A methionine at the end of a helix marked the middle of our site, with the antibody's heavy chain and light chain both resting against it. It belonged to the target, a bacterial S4 domain protein.

Here was the target sequence: MTQMPTDDPTIQLDQFLKIMNLVATGGQAKMVIQGGFVEVNGETETRRKRKLRHGDLVSFEGTTLQVEFDE

And here was the starting antibody Fv: VH: QVQLVQSGAEVKKPGASVKVSCKASGYTSDSAHLNWMRQAPGQGLEWMGWIHLEHRMVTYADKFQGRVTFTLDTSISTAYMELSRLRSDDTAVYYCARIDLESESKGLEKWGQGTLVTVSS VL: DVVMTQSPLSLPVTLGQPASISCRSSQSMGEGFIANYLHWYLQKPGQSPQLLIYLISNRFWGVPDRFSGSGSGTDFTLKISRVEAEDVGVYYCMQTPGTLNTFGQGTKLEIK

Predicted starting complex, target first:
Amino acid sequence: MTQMPTDDPTIQLDQFLKIMNLVATGGQAKMVIQGGFVEVNGETETRRKRKLRHGDLVSFEGTTLQVEFDE
Amino acid sequence: QVQLVQSGAEVKKPGASVKVSCKASGYTSDSAHLNWMRQAPGQGLEWMGWIHLEHRMVTYADKFQGRVTFTLDTSISTAYMELSRLRSDDTAVYYCARIDLESESKGLEKWGQGTLVTVSS
Amino acid sequence: DVVMTQSPLSLPVTLGQPASISCRSSQSMGEGFIANYLHWYLQKPGQSPQLLIYLISNRFWGVPDRFSGSGSGTDFTLKISRVEAEDVGVYYCMQTPGTLNTFGQGTKLEIK
């Protein structure tokens, strides 16, 4: 763990999809990420554990959401 | 089981800010969205957004983006909604309500009692 | 973005008669992977709203069986088989497409 700027909050891509109701289950998250259906910042992402930071854009099935944490 | 208790009524002038608290008591889970709604006198329910209690992620309804902020103080199990640059049409009862992400319903099962905020000159 | 349209907005009903409330969504449910839930809430006079029906057709804990929900796609219905005095209040449908939550305008049910 580093102090700066890595103290900023992050979330893994599969957790994000579940929390934001983009999928119903972790199994569905795995399937759509590893299947290449999810983009992060305009690029296909297949890693479930991809860390997302404030301001990242996640796209799936015609929906694009910005990752936002409140302090 | 879970009870949500909100802060008392407030009277504000246009241009001011208001901060409504929502304290959880009893057993609670961090795998939850705490939602905020409001209801103007004689009007319907209007969703304002939510904060995820574990990850502190937020979503604000477009209408309130830039004027509303949700925060948490986990040491006292209390969430806050702050609405800035108040106008007279912000007069409403403000509600907090909780969706437990592990629940069967995925619905707003627990609601606070509401907080009347009156904005008048 | 998502608009929930309820009809009627005002529903006077004779005690003991059936009632039906319609909710139409601008966005179809149940297609693709994106989670989307449809719920009904009742706000009795002077009270906070309470969950009534979840996931289209499931009665929440303590809700009498005279309440039922149905529907699919964009069209959803709440029915009360026999209206009782305690059913007076405003009924809201709510949809949760992705991160957004949207209430219908409400249907005020009252005894005539």
């Amino acid at each position: 763990m580093t102090q700066m700027p890595t103290d900023d909050p992050t979330i893994q891509l599969d957790q994000f999809l579940k929390i934001m109701n983009l999928v119903a289950t972790g199994g569905q998250a795995k399937m759509v990420i590893q299947g290449g259906f999810v983009e992060v910042n305009g690029e296909t992402e297949t890693r479930r554990k991809r860390k997302l930071r404030h301001g990242d854009l996640v796209s799936f099935e015609g929906t694009t959401l910005q990752v936002e944490f409140d302090e | 089981q879970v009870q949500l208790v909100q802060s008392g009524a407030e009277v504000k002038k246009p241009g001011a800010s208001v901060k409504v608290s929502c304290k959880a008591s009893g057993y609670t889970s961090d795998s939850a969205h705490l939602n905020w709604m409001r209801q103007a006198p004689g009007q319907g329910l209007e969703w304002m957004g939510w904060i995820h209690l574990e990850h502190r992620m937020v979503t604000y309804a477009d209408k309130f983006q830039g004027r509303v902020t949700f925060t948490l103080d986990t040491s006292i199990s209390t969430a806050y909604m702050e609405l800035s640059r108040l106008r007279s049409d912000d007069t409403a009862v403000y509600y907090c309500a909780r969706i437990d992400l592990e629940s069967e319903s995925k619905g707003l099962e627990k609601w606070g009692q509401g907080t009347l905020v009156t904005v008048s000159s | 973005d998502v608009v929930m349209t309820q009809s009627p907005l005002s529903l006077p009903v004779t005690l003991g008669q059936p009632a039906s409330i319609s909710c139409r969504s601008s966005q179809s449910m149940g297609e693709g992977f994106i989670a989307n839930y449809l719920h009904w809430y009742l706000q009795k006079p002077g009270q906070s709203p309470q969950l009534l029906i979840y996931l289209i057709s499931n009665r929440f804990w303590g809700v009498p069986d005279r309440f039922s929900g149905s529907g699919s796609g964009t069209d959803f219905t709440l029915k009360i088989s026999r209206v009782e005095a305690e059913d007076v209040g405003v009924y809201y449908c709510m949809q949760t497409p992705g991160t957004l939550n949207t209430f219908g305008q409400g249907t005020k049910l009252e005894i005539k």

Every structure and binding outcome here was computed, and none was measured. Numbering ran sequentially along each chain, without a standard antibody scheme. Each trial made a replacement in the best design so far, which I'll call the template.

At the outset, heavy-chain CDR-H2 covered target I11, F16, I19 and that methionine, M20, and paired its backbone with target E68 and D70. Light-chain CDR-L1 lay against target M31, V32, F60 and E61, while CDR-L3 met target M20 and L65.

The first trial was light-chain G98A, in CDR-L3. In terms of predicted binding, it was neither a gain nor a loss. Glycine had only grazed target M20 and N21. Alanine set its methyl group against target L22, while light-chain F33 stopped packing against target E61, so the changes may have offset each other.

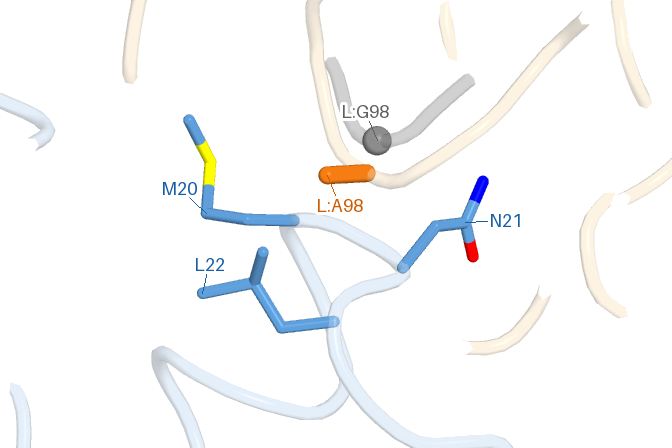
Light-chain G98A beside target M20, N21 and L22, with the old side chain in gray, the new one in orange and target residues in blue. The close-ups each come from a single predicted structure, whose polar contacts are dashed; the description keeps to bonds found in a majority of the models.

Following light-chain T99V, next door, predicted binding was essentially unaltered. Valine rested on target M20 and L65 just as threonine had, and light-chain F33 again lost its packing with target E61. Threonine and valine have nearly the same shape, and exchanging a hydroxyl for a methyl apparently mattered little here.

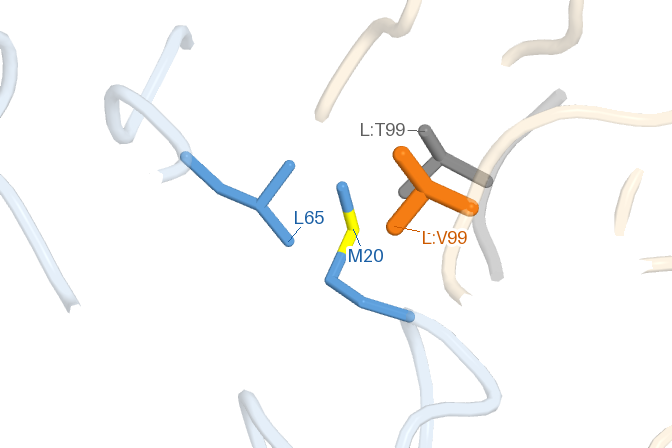
Light-chain T99V with target M20 and L65.

Modelled affinity after heavy-chain H33L, in CDR-H1, stood about level with that of the template. Histidine had hydrogen-bonded to the backbone of target I19, and leucine packed against that residue instead. Heavy-chain W50 gained contact with I19 as heavy-chain H55 lost it, and heavy-chain V58 reached target F69. It looked like an even trade, and the starting design remained the template.

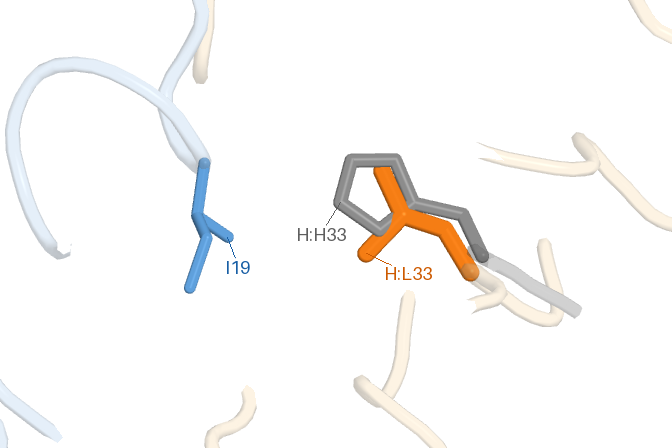
Heavy-chain H33L with target I19.

Now, when it came to light-chain T99P, predicted binding got far better. Proline touched the same target residues, M20 and L65, so the interesting changes lay around it. The backbones of light-chain A35 and T96 gained hydrogen bonds to target N21, and heavy-chain W50 picked up target I19. Proline's ring restricts the backbone, and it may have held CDR-L3 in a shape that seated the surrounding loops better. This design became the template.

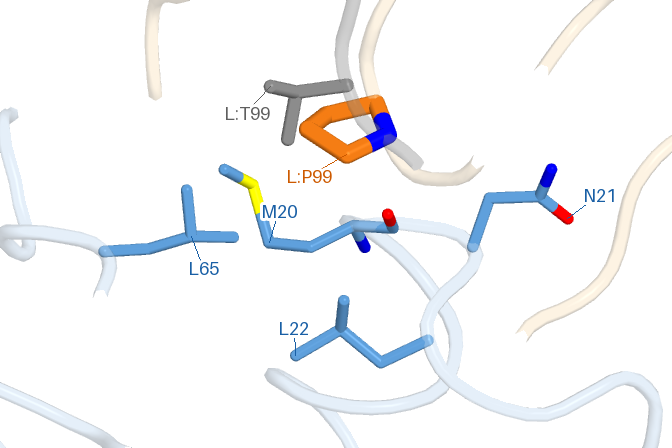
Light-chain T99P with target M20, N21, L22 and L65.

The computed effect of heavy-chain W50Y on binding, judged against that new template, was a large reduction. Tryptophan, in CDR-H2, had lain against target I19 and M20, whereas tyrosine only brushed them. An aromatic ring alone was apparently insufficient, and this nonpolar end of the helix seemed to need the breadth of the indole.

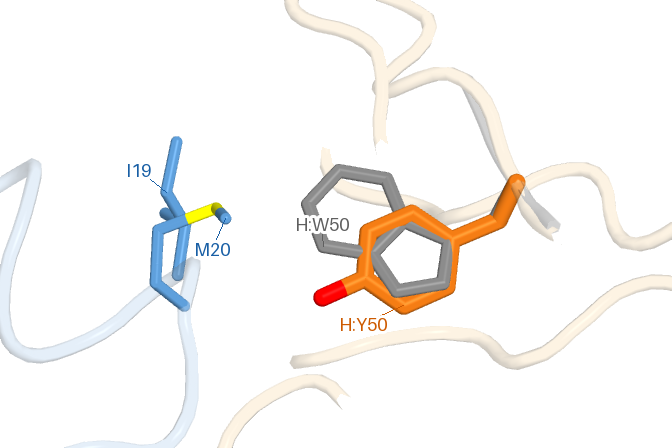
Heavy-chain W50Y with target I19 and M20.

Next came heavy-chain H55W, also in CDR-H2, and its predicted effect was unfavorable for binding. Tryptophan kept histidine's contacts with target I11 and I19, but the neighbors shifted. Heavy-chain W50 lost target I19, and heavy-chain M57 exchanged target M20 for V67. The bigger ring may have nudged the loop out of its fit against the helix.

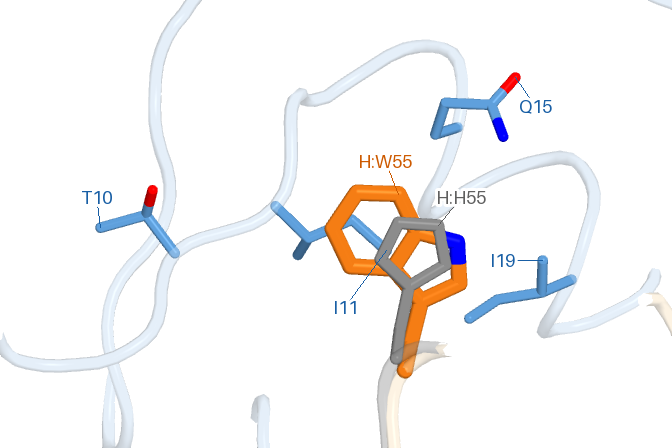
Heavy-chain H55W with target T10, I11, Q15 and I19.

In terms of expected binding, heavy-chain W50A was a step backward from the template. Where tryptophan had covered target I19 and M20, alanine made no lasting contact. Heavy-chain L101, in CDR-H3, came to touch I19, but that apparently did not make up for the missing ring.

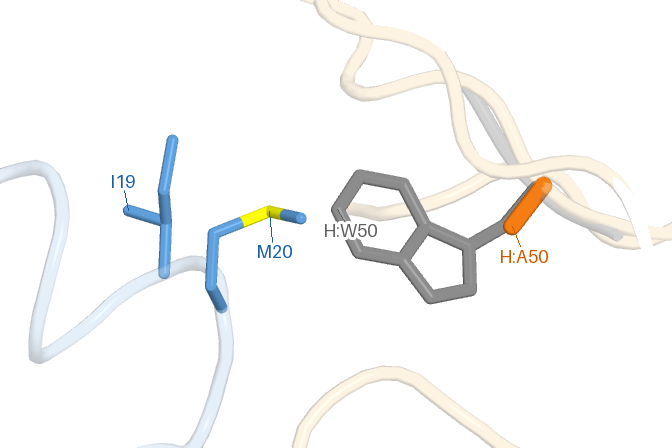
Heavy-chain W50A with target I19 and M20.

Following heavy-chain I51N, in CDR-H2, modelled binding was reduced. Isoleucine had packed against target D70, and asparagine hydrogen-bonded to it, which sounds like a natural match for an aspartate. But the backbone bonds from light-chain A35 and T96 to target N21 disappeared. A new hydrogen bond has to compete with water, and this one probably did not repay what was lost.

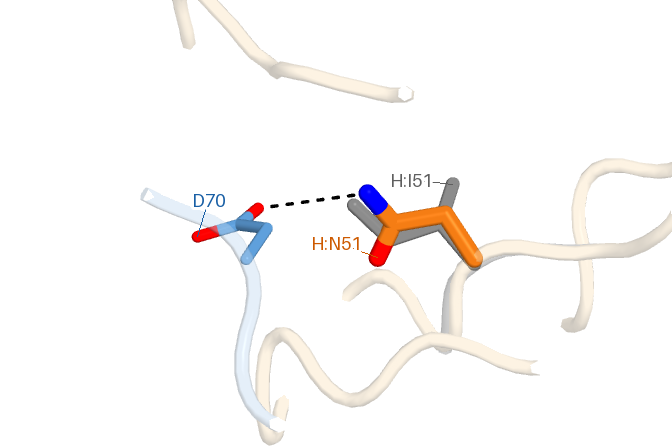
Heavy-chain I51N with target D70.

Predicted affinity after heavy-chain W50L stood below that of the template. Leucine gave up target I19 and scarcely reached M20, and light-chain A35 and T96 again lost backbone bonds to target N21. So tyrosine, alanine and leucine all failed to reproduce tryptophan's packing, although the contacts did not explain why tyrosine fared worst.

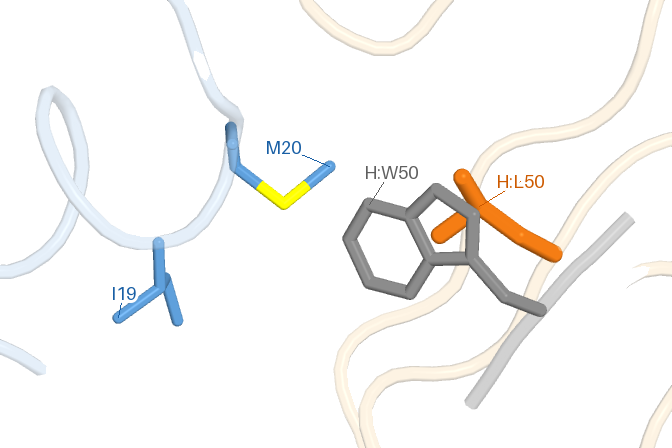
Heavy-chain W50L with target I19 and M20.

When it came to light-chain I34G, in CDR-L1, computed binding got far worse. Isoleucine had nestled against target L22, F60 and E61, with a backbone hydrogen bond to E61. Glycine kept only glancing contacts. Heavy-chain W50 also let go of target I19, and light-chain A35 and T96 lost bonds to target N21. Removing the side chain probably both left a hydrophobic gap and loosened the loop.

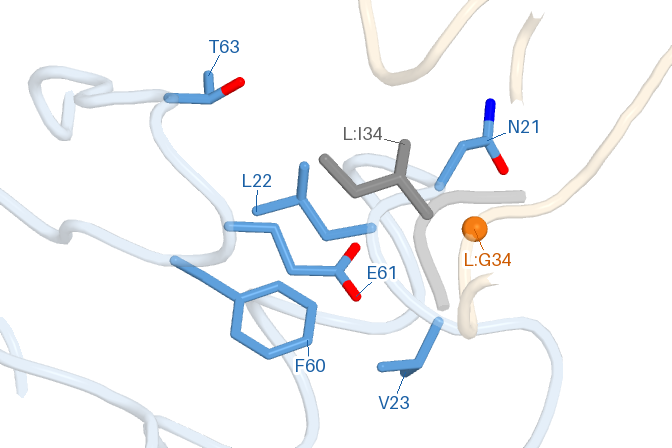
Light-chain I34G with target N21, L22, V23, F60 and E61.

The effect of light-chain G98L on predicted binding was a large reduction. In this template, glycine's backbone hydrogen-bonded to target N21, and leucine traded that for packing against target L22. Light-chain A35 lost its bonds to N21 too, and heavy-chain W50 lost target I19. New contacts did appear, from light-chain F33 to target F37, light-chain P97 to target N21, and heavy-chain Q65 to target E68. They apparently could not offset the disrupted hydrogen bonding around N21.

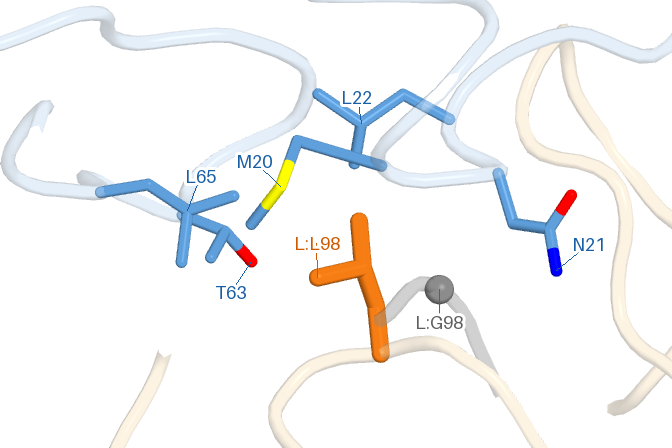
Light-chain G98L with target M20, N21, L22, T63 and L65.

Then came heavy-chain H52P, and its modelled effect was strongly unfavorable for binding. Histidine had leaned on target I19. With proline, the antibody could not be placed reliably on the target, so there were no new contacts to interpret. Proline may have distorted the CDR-H2 backbone, but that remained a guess.

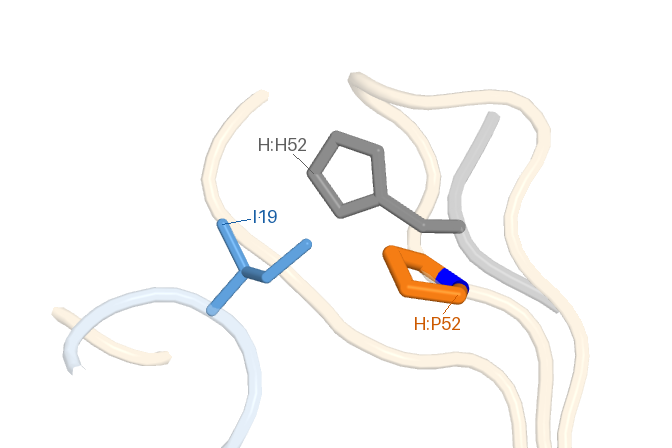
Heavy-chain H52P with target I19.

In terms of predicted binding, light-chain P99W was a step backward. Tryptophan kept target M20 and L65, added L22 and T63, and formed a backbone-to-backbone hydrogen bond with M20. Over in CDR-L1, however, light-chain I34 lost its packing with target E61, and light-chain A35 lost target A24 and a bond to N21. Proline's compact, constrained shape seemed to be worth more than the extra surface.

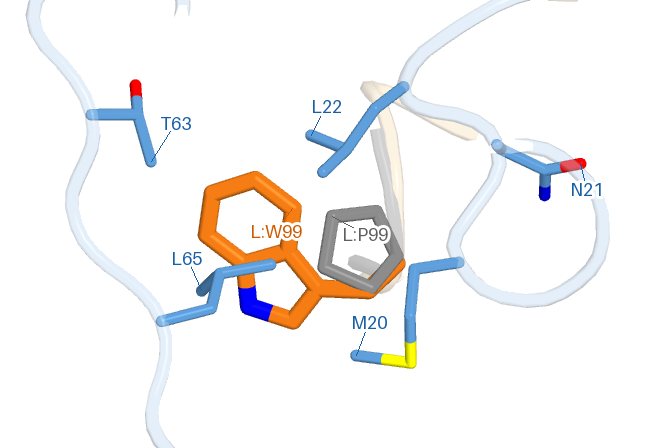
Light-chain P99W with target M20, N21, L22, T63 and L65.

Following light-chain A35V, in CDR-L1, predicted binding was enhanced. Valine preserved alanine's backbone-to-backbone bond with target N21 and its packing against N21 and A24, and it also reached target V23. A further bond from this position to N21 went away, as did the one from light-chain T96. A modestly larger nonpolar group probably filled the space well enough to outweigh those losses. The template now carried light-chain T99P and A35V.

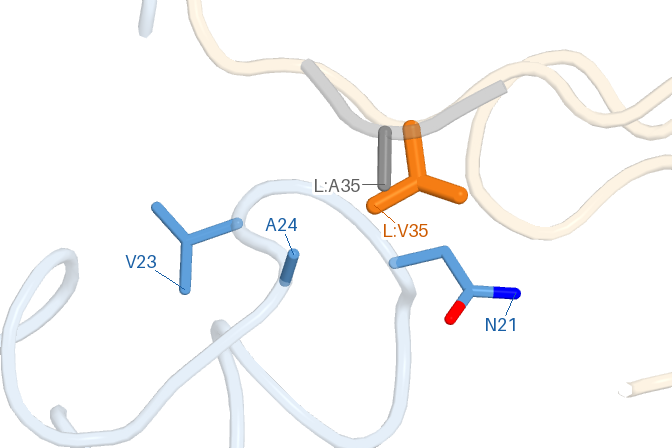
Light-chain A35V with target N21, V23 and A24.

Computed affinity after heavy-chain V58G, in CDR-H2, stood below that of the template. Valine had paired its backbone with target E68 and packed against E68 and D70, while glycine held no stable contact. Heavy-chain I51 and R56 lost their packing with D70 as well. Gains elsewhere, including a salt bridge from heavy-chain E102 to target K18, did not compensate. Valine favors an extended backbone, and glycine was probably too flexible to maintain the pairing.

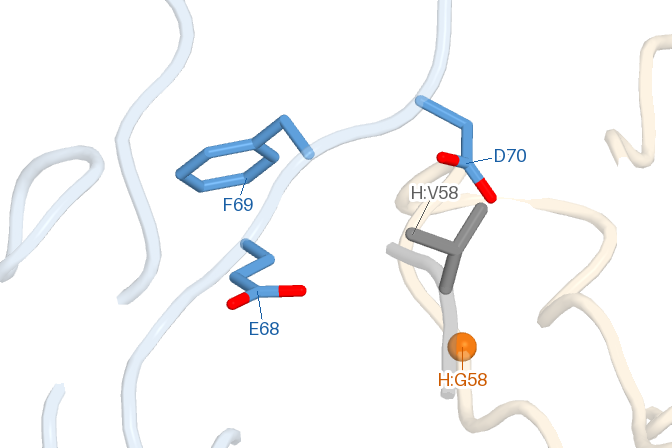
Heavy-chain V58G with target E68, F69 and D70.

Now, when it came to the neighboring heavy-chain M57V, expected binding got better. Methionine had stretched across target I11, F16, M20 and F69, and valine sat against I11, I19 and F69. Heavy-chain V58 gained target F69, while heavy-chain W50 lost target I19. The contacts alone did not explain the gain, though a short, branched side chain may have steadied this extended stretch. The replacement joined the template.

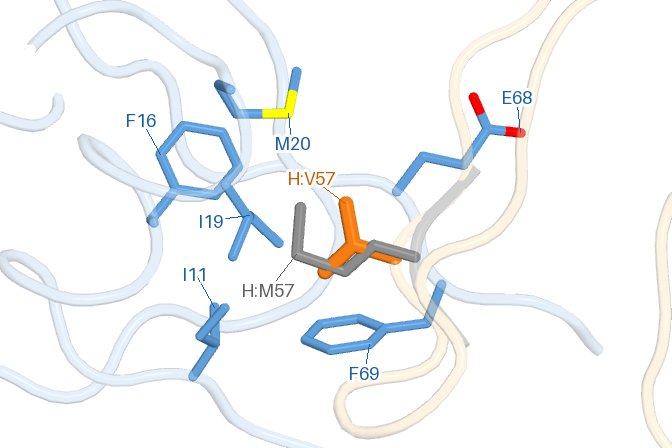
Heavy-chain M57V with target I11, F16, I19, M20 and F69.

The predicted effect of light-chain F33W on binding, judged against the template, was about neutral. Both rings, in CDR-L1, covered target Q28, M31, V32, F60 and E61, although the backbone hydrogen bond to E61 was absent with tryptophan. This patch seemed to accept either aromatic, and phenylalanine stayed.

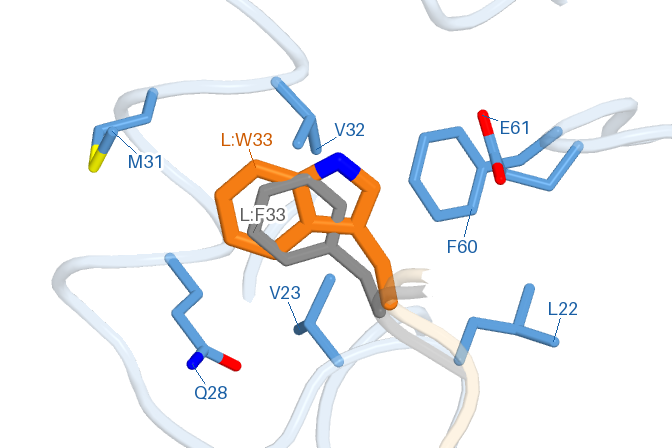
Light-chain F33W with target Q28, M31, V32, F60 and E61.

For light-chain G98Q, the computed effect was unfavorable for binding. Glycine's backbone bond to target N21 was lost, and glutamine merely skimmed target T63, although heavy-chain H33 gained packing against target I19. With alanine tolerated in the starting design, and both leucine and glutamine costly later, the likely problem was bulk, whether polar or nonpolar.

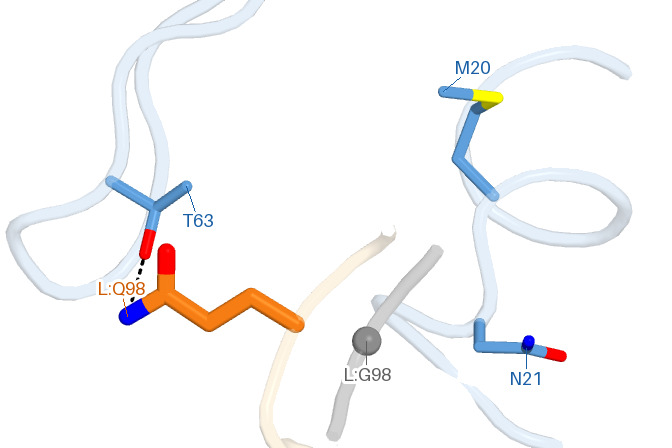
Light-chain G98Q with target M20, N21 and T63.

So the best design overall combined light-chain T99P, light-chain A35V and heavy-chain M57V. It was predicted to bind far better than the start, and its interface was modelled with confidence.

Here was its sequence: VH: QVQLVQSGAEVKKPGASVKVSCKASGYTSDSAHLNWMRQAPGQGLEWMGWIHLEHRVVTYADKFQGRVTFTLDTSISTAYMELSRLRSDDTAVYYCARIDLESESKGLEKWGQGTLVTVSS VL: DVVMTQSPLSLPVTLGQPASISCRSSQSMGEGFIVNYLHWYLQKPGQSPQLLIYLISNRFWGVPDRFSGSGSGTDFTLKISRVEAEDVGVYYCMQTPGPLNTFGQGTKLEIK

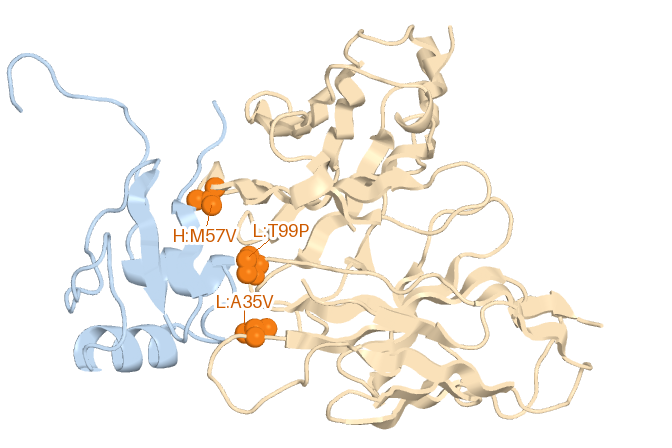
The whole final complex, with the target in pale blue, the binder in pale orange and the side chains that differ from the start as orange spheres.

What, then, did this target want from a binder? Around target I11, I19, M20 and F69, the predictions favored closely fitted packing: a broad tryptophan at heavy-chain 50, a compact valine at heavy-chain 57, and the histidines at heavy-chain 52 and 55 over the alternatives tried. Along target E68 to D70, they favored branched, nonpolar residues at heavy-chain 51 and 58, with the backbone pairing intact.

Around target M20 to A24, they favored proline at light-chain 99, valine at light-chain 35 and a very small residue at light-chain 98, an arrangement that kept backbone hydrogen bonds to target N21. Near target F60, they favored an aromatic ring at light-chain 33 and a substantial hydrophobic side chain at light-chain 34.

And they argued against shrinking heavy-chain W50, placing glycine at light-chain 34 or heavy-chain 58, introducing asparagine at heavy-chain 51 or proline at heavy-chain 52, and crowding light-chain 98, light-chain 99 or heavy-chain 55. Modest side chains that fitted their place were predicted to do more for binding than bulky ones that gained contacts at their neighbors' expense.